Designing an antibody Fv against a cupin from Inhella

The target is a quercetin dioxygenase-like cupin family protein from Inhella, possibly a single domain: MITNANQSSWALQTRQVVNHRVHQAQTLAVQSGRLWLTGAGRLDAPAQDFVLERGQTLRLEPGQSVLIEALQPSDFLLAESL

The starting Fv has a heavy chain (HC) and a light chain (LC): VH: EVQLQQSGPELVKPGASVKMSCKASGYTFTDEFMHWVKQKPGQGLEWIGYIFPLAGNAKYNEKFKGKATLTSDKSSSTAYMELSSLTSEDSAVYYCARDNPLDYWGQGTLVTVSA VL: DIVMTQSPATLSVTPGDRVSLSCRASQSVLDKVHWYRQKSHESPRLLIKYASTRVSGIPSRFSGSGSGSDFTLSINSVEPEDVGVYYCQNDRGIVLTFGSGTKLEIK

A model of the two together, with the target as the first chain:
Amino acid sequence: MITNANQSSWALQTRQVVNHRVHQAQTLAVQSGRLWLTGAGRLDAPAQDFVLERGQTLRLEPGQSVLIEALQPSDFLLAESL
Amino acid sequence: EVQLQQSGPELVKPGASVKMSCKASGYTFTDEFMHWVKQKPGQGLEWIGYIFPLAGNAKYNEKFKGKATLTSDKSSSTAYMELSSLTSEDSAVYYCARDNPLDYWGQGTLVTVSA
Amino acid sequence: DIVMTQSPATLSVTPGDRVSLSCRASQSVLDKVHWYRQKSHESPRLLIKYASTRVSGIPSRFSGSGSGSDFTLSINSVEPEDVGVYYCQNDRGIVLTFGSGTKLEIK
């Protein structure tokens, strides 16, 4: 993981998993590879699954926890949303 | 109605630089990668690179590293490309395109490098 | 870089013909191939994404097939407005690469 002020860069190998807790609005952006995201949700919001390919993005809201699994070697960004 | 409006044509001398723009509307500019593509007259398409406007991260085709610089301005929803040290090989139409995948293209910016 | 080889370079047809445009990748790209049409003096337009998924608003006469390294764009019944240059594009490699194009023209 490489971190700047408002963003972080991630590299995962196939089958690696990260549990990410969202403290402020963020956008996940896939630079390469393929990710499977499983959201645990909040008490008042249902969990969701997403499969993201290169060039796809997903907004993450404060209070969410997401499991991020690489289906292939993958690079992605987590950046603070506006 | 996604639109990418590019800046007008440029006539420039060898050795100069040019900076062109791509203004996005109809979607959230910071949610999508923006690509740049070169097309020389009568020729095919060549990928230059992309930028992710929210983070400002850019990636380049190695052939264009040092030639092209990609930036963006989140507040104006505008992506930019600067081409440096221009030669006649840089004369082309340059497109911006949104990454979904490359589903909306700007109208192109013609750059002509004249001796 | 992954090289995308398109054939034929030019295809001259009569309206109503069924045509197939070939695209071959120098190494496997799975299904990460996209197809574009560029009409004269226009920007490219995305037709098919991920080898076989037609983009909204594209006529049903267009279809895509293939996986791995061999891909085909088919036009069921060519119409005069289909003239243009068709490009396939690799979306698996570090460098996104386009084929050299197939020019479709009416006899």
């Amino acid at each position: 993981m490489i971190t700047n002020a408002n963003q972080s860069s991630w590299a995962l190998q196939t089958r690696q998993v990260v549990n990410h807790r969202v403290h402020q609005a963020q956008t996940l952006a896939v630079q390469s590879g393929r990710l499977w995201l499983t959201g645990a949700g909040r008490l008042d919001a249902p969990a969701q699954d997403f499969v993201l390919e290169r060039g796809q993005t997903l907004r993450l809201e404060p209070g969410q926890s997401v499991l991020i699994e690489a289906l292939q070697p993958s690079d992605f960004l987590l950046a603070e949303s506006l | 109605e996604v639109q990418l409006q590019q800046s007008g044509p440029e006539l420039v001398k060898p050795g100069a630089s040019v900076k062109m723009s791509c203004k996005a509307s109809g979607y959230t500019f910071t949610d999508e990668f923006m690509h740049w593509v070169k097309q020389k007259p009568g020729q095919g398409l060549e990928w230059i690179g992309y930028i992710f406007p929210l983070a400002g991260n850019a990636k380049y085709n190695e052939k264009f590293k040092g030639k092209a610089t990609l930036t963006s301005d989140k507040s104006s929803s505008t992506a930019y490309m600067e081409l440096s040290s221009l030669t006649s090989e840089d004369s082309a139409v340059y497109y911006c395109a949104r990454d979904n995948p490359l589903d909306y293209w700007g109208q192109g910016t013609l750059v002509t490098v004249s001796a | 870089d992954i090289v995308m080889t398109q054939s034929p370079a030019t295809l001259s047809v009569t309206p109503g013909d069924r045509v197939s445009l070939s695209c071959r990748a120098s190494q496997s790209v799975l299904d990460k191939v996209h197809w574009y049409r560029q009409k004269s003096h226009e920007s490219p337009r995305l037709l098919i994404k991920y080898a076989s998924t037609r983009v909204s608003g594209i006529p049903s006469r267009f279809s895509g097939s293939g996986s791995g390294s061999d891909f085909t764009l088919s036009i069921n019944s060519v119409e005069p407005e289909d003239v243009g240059v068709y490009y396939c594009q690799n979306d698996r490699g570090i460098v996104l690469t386009f084929g050299s194009g197939t020019k479709l023209e009416i006899k």

The site spans strands carrying Thr27, Ala29 to Gln31, Glu53, Thr57 and Arg59, and loops carrying Arg54, Ser81 and Leu82. Numbering is sequential along each chain, and residues without HC or LC belong to the target. Every structure and every change in binding here comes from prediction, not measurement. Each round is compared with the baseline, the best design so far.

HC Leu54, in CDR-H2, rests against Thr27, Ala79, Glu80 and Ser81. Does HC L54V make a better binder? No, it is predicted to be poorer, and the baseline stays. The variant has no reliable docked position, perhaps because the shorter, β-branched valine fits this patch less well.

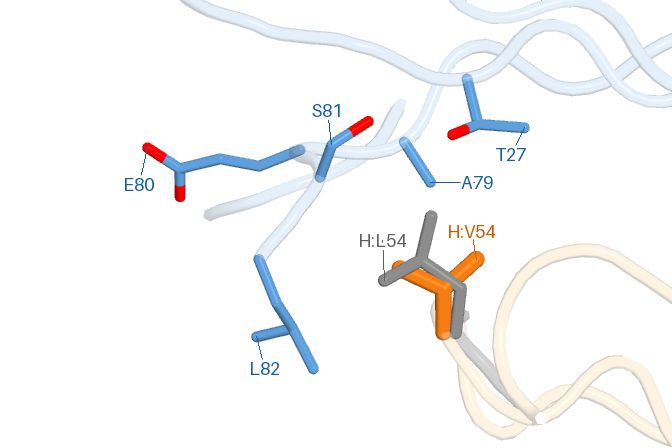
HC L54V, laid onto the baseline's pose near Thr27 and Ala79 to Leu82, with the old side chain gray, the new one orange and target residues blue. Each close-up shows one of several predicted models, with close polar atoms joined by dashes; the text goes by what most predictions agree on, which may be fewer bonds.

HC Gly56, also in CDR-H2, has no lasting target contact. How does HC G56D bind? It is predicted to bind more tightly and becomes the baseline. The aspartate makes no steady contact either, but the backbone of HC Ala55 gains a hydrogen bond to Gln7, so replacing the flexible glycine may settle the loop. LC Lys32 also now lies near the like-charged Arg34.

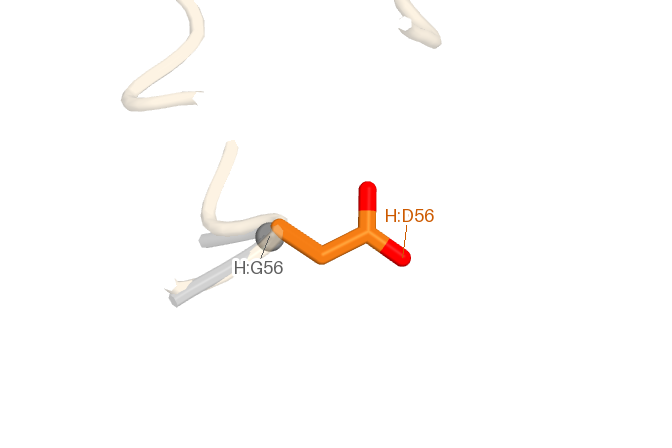
HC G56D, with no target residue close enough to be drawn.

LC Lys32, in CDR-L1, forms a salt bridge with Glu53 while sitting close to Arg34. LC Ile94 and LC Val95, in CDR-L3, make no steady contact. What is the net effect of LC K32Y, I94Y and V95P? A predicted gain, and all three swaps are carried forward. LC Tyr32 lies against Glu53 and hydrogen-bonds to it. LC Tyr94 bonds to the Gln31 backbone and leans on Arg54, which LC Leu96 ceases to do, while LC Pro95 stays off the target. Relieved repulsion and added aromatic contact may both help, but the credit cannot be divided.

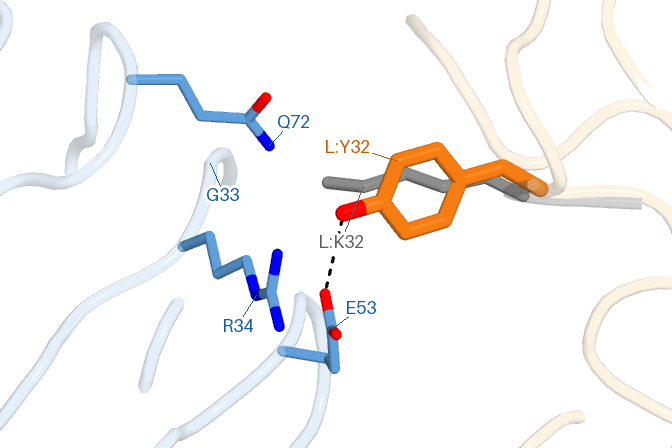
LC K32Y beside Arg34, Glu53 and Gln72.

HC Pro101, in CDR-H3, grazes Arg54, and LC Tyr50, in CDR-L2, brushes Glu53, Arg54 and Gln56. Would HC P101L with LC Y50W be a stronger or weaker candidate? Much weaker, by prediction, so the baseline stands. The tryptophan lies against Glu53 and the leucine finds no steady partner. These contacts do not explain so large a drop.

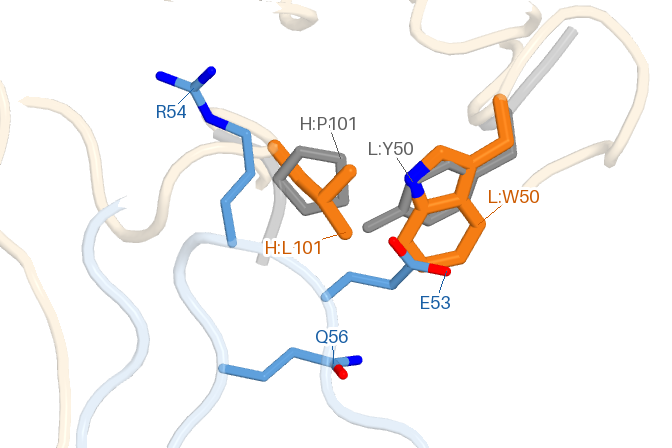
LC Y50W and HC P101L near Glu53, Arg54 and Gln56.

HC Asp31, in CDR-H1, has a backbone hydrogen bond with Thr57 and a salt bridge with Arg59. HC Tyr50 skims Gln31, and HC Leu54 now reaches Leu82 as well. Is HC D31N, Y50N and L54F an upgrade? No, the trio is a large predicted downgrade and is dropped. Neutral HC Asn31 loses the salt bridge and only grazes Thr57, HC Asn50 leaves Gln31, and HC Phe54 keeps its patch except Leu82. HC Asn57 gains a hydrogen bond to Gln7. The lost charge is a plausible cause, though no swap is isolated.

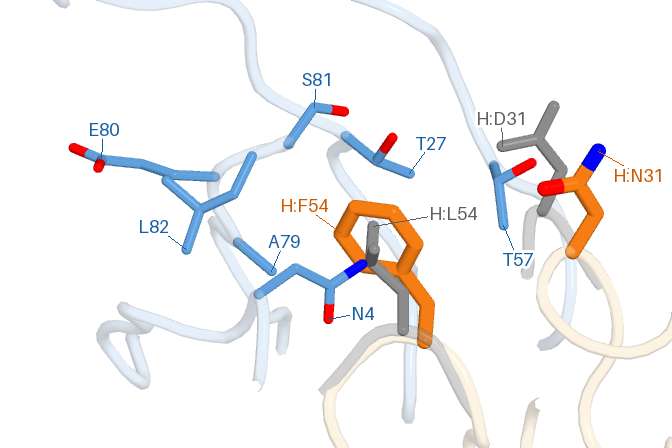
HC L54F and D31N near Thr27, Thr57 and Ala79 to Leu82.

With HC Asp31 still holding Thr57 and Arg59, would HC D31E bind better or worse? Neither; the prediction is about the same, and the baseline is unchanged. Glutamate keeps both interactions and adds a hydrogen bond to Thr27. Either acid seems able to serve Arg59.

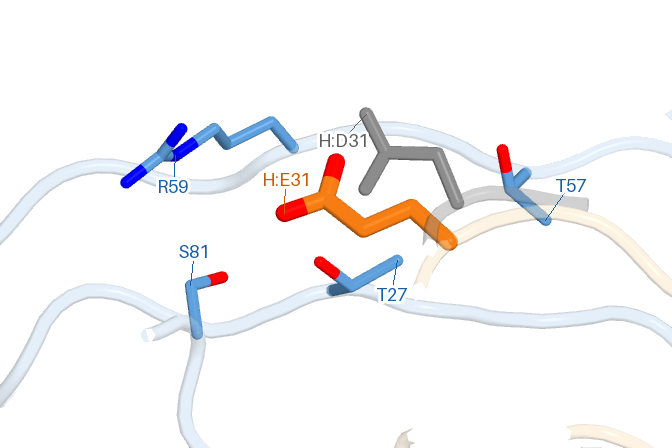
HC D31E beside Thr27, Thr57 and Arg59.

In CDR-H1, HC Thr28 lightly touches Arg59, and HC Phe33 covers Ala29, Val30, Gln31 and Gly55. Do HC T28R and F33W make a better binder? No, a far poorer one is predicted, and neither is kept. HC Arg28 puts positive charge beside Arg59, HC Trp33 loses Val30, and the bond from HC Ala55 to Gln7 disappears. Repulsion, an oversized ring or both could be responsible.

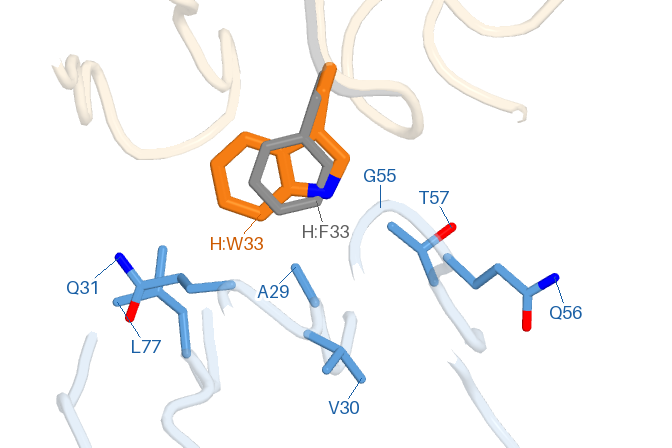
HC F33W against Ala29, Val30, Gln31 and Gly55.

HC Tyr50, at the start of CDR-H2, has only slight contact with Gln31. How does HC Y50P bind? Far more weakly in the prediction, so the tyrosine stays. Proline makes no steady contact, and LC Tyr94 loses its bond to the Gln31 backbone, although HC Phe52 gains Leu77. The ring may support neighboring binder residues, and proline may also distort the strand.

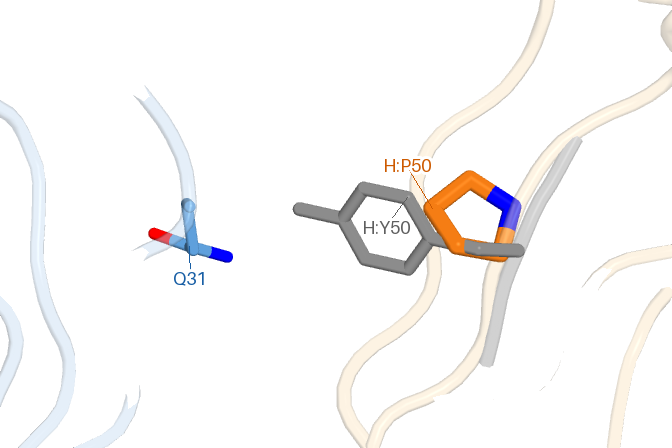
HC Y50P near Gln31.

HC Leu54 nestles among Thr27 and Ala79 to Leu82, while LC Tyr32 bonds to Glu53. What is the net effect of HC L54Q with LC Y32H? A large predicted loss, leaving the baseline in place. The glutamine hydrogen-bonds to Thr27 and Ser81, and the histidine trades Glu53 for Gln72. The new polar bonds apparently cannot replace the close packing given up.

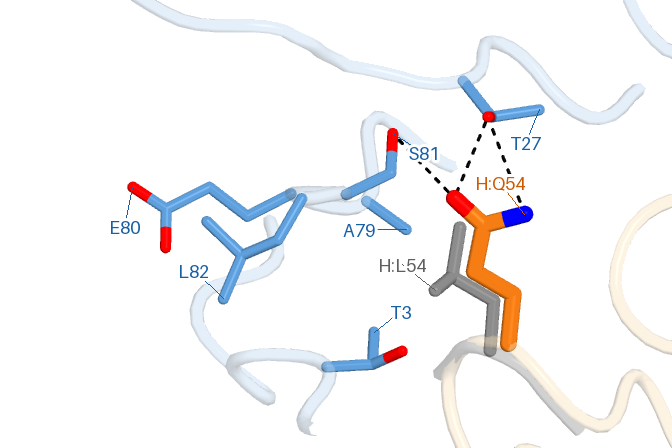
HC L54Q beside Thr27, Ser81 and Leu82.

HC Phe33 covers Ala29 to Gln31 and Gly55, the HC Ala55 backbone bonds to Gln7, and LC Asp91, in CDR-L3, forms a salt bridge with Arg54. Would HC F33I, HC A55G and LC D91H give a stronger or weaker candidate? The prediction is far weaker, and all are discarded. No dependable pose emerges. Losing a ring, loosening a loop and removing an acid could each contribute.

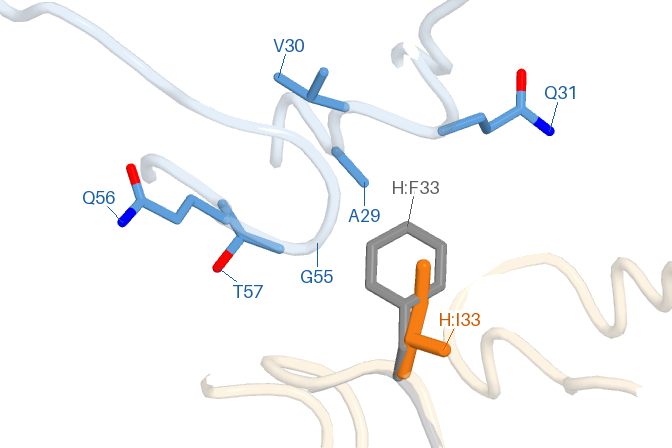
HC F33I, laid onto the baseline's pose near Ala29 to Gln31 and Gly55.

HC Phe33 lies over the Ala29 patch, and LC Tyr32 against Glu53. Is HC F33D with LC Y32H an upgrade? No, it is a steep predicted downgrade and is set aside. Its placement is uncertain, but burying a charge against small, nonpolar residues would probably be costly, and the tyrosine is gone too.

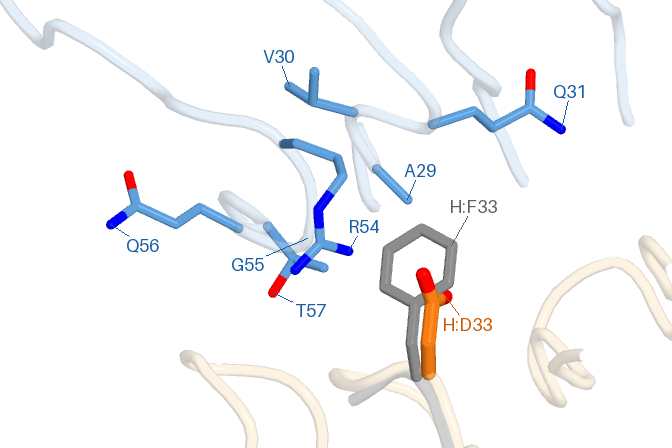
HC F33D, laid onto the baseline's pose near Ala29 to Gln31 and Arg54 to Thr57.

HC Asp31 engages Thr57 and Arg59, while HC Glu32 has no steady contact. Would HC D31E with E32Q bind better or worse? Better, as predicted, and the pair joins the baseline. HC Glu31 keeps the old interactions and both bonds to and presses against Thr27. HC Gln32 brushes Thr57, and HC Asp99 gains contact with Gly55. Since D31E alone makes little difference, E32Q seems to matter, by itself or in partnership, perhaps by thinning out neighboring negative charges.

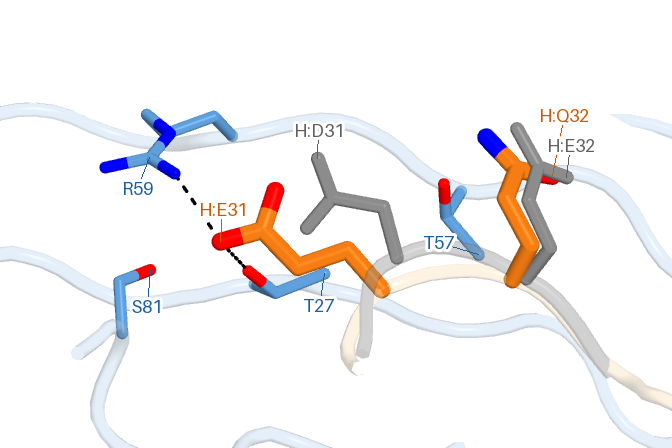
HC D31E and E32Q near Thr27, Thr57 and Arg59.

HC Asn57, in CDR-H2, hydrogen-bonds to Gln31 and rests on Leu77, whereas HC Pro101 now has no steady contact. Do HC N57D and P101N make a better binder? No, they are predicted to be on par with the baseline, which stays. The similarly shaped aspartate preserves both contacts and HC Asn101 adds none, which probably explains the tie.

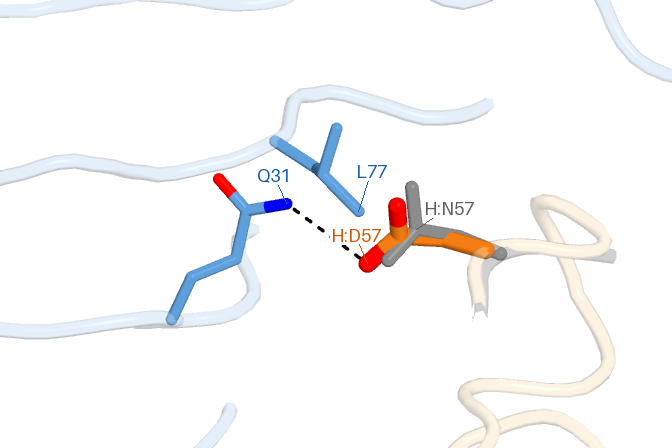
HC N57D beside Gln31 and Leu77.

HC Phe33 now reaches Thr57 too, and HC Asp99, in CDR-H3, touches Gly55 and forms a salt bridge with Arg54. How does HC F33L with D99S bind? It is expected to bind far more weakly and is not kept. No trustworthy pose is found. Leucine lacks the flat ring and serine the charge, so either could be at fault.

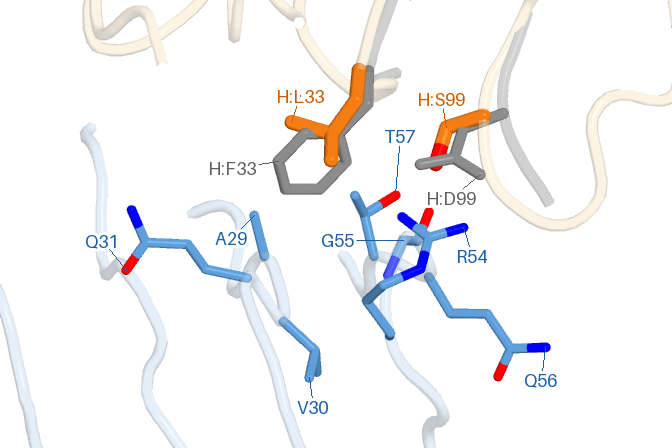
HC F33L and D99S, laid onto the baseline's pose near Ala29 to Gln31 and Arg54 to Thr57.

LC Tyr32 still lies against Glu53 and bonds to it. What is the net effect of LC Y32W? A large predicted loss, so the tyrosine remains. Tryptophan sits against Arg34 and Gln72 instead, and HC contacts with Thr27, Ser81 and Gly55 fall away. Like histidine, it leaves Glu53, suggesting that tyrosine's shape and hydroxyl matter more than simply having a ring.

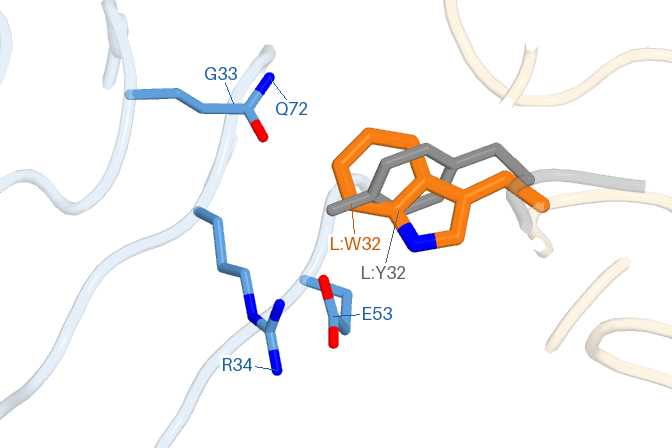
LC Y32W near Arg34, Glu53 and Gln72.

The best design carries HC D31E, E32Q and G56D with LC K32Y, I94Y and V95P. It has a confidently modelled interface and is predicted to bind far better than the start: VH: EVQLQQSGPELVKPGASVKMSCKASGYTFTEQFMHWVKQKPGQGLEWIGYIFPLADNAKYNEKFKGKATLTSDKSSSTAYMELSSLTSEDSAVYYCARDNPLDYWGQGTLVTVSA VL: DIVMTQSPATLSVTPGDRVSLSCRASQSVLDYVHWYRQKSHESPRLLIKYASTRVSGIPSRFSGSGSGSDFTLSINSVEPEDVGVYYCQNDRGYPLTFGSGTKLEIK

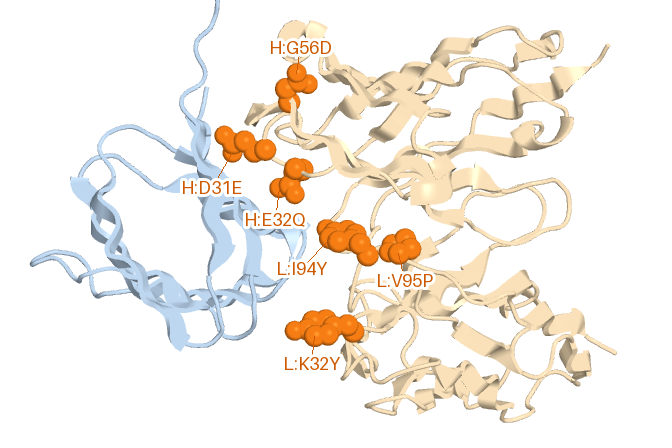
The whole final complex, with the target pale blue, the binder pale orange and side chains that differ from the start as orange spheres.

The predictions favor nonpolar cover flanked by acids. HC Phe33 covers Ala29 to Gln31 with help from HC Phe52, and HC Leu54 fits between Thr27 and Leu82. An acid at HC position 31 meets Arg59, while HC Asp99 and LC Asp91 share Arg54. Tyrosines suit LC position 32, facing Glu53, and HC position 50, and one at LC position 94 reaches the Gln31 backbone. HC Asp56 and a neutral HC Gln32 seem to help indirectly, and HC position 57 appears to accept asparagine or aspartate.

The predictions argue against valine at HC position 54, proline at HC position 50 and tryptophan at LC position 32. With less certainty, because those swaps come in groups, they also discourage replacing HC Phe33, removing the acids that face the target's arginines, or placing positive charge beside Arg34 or Arg59.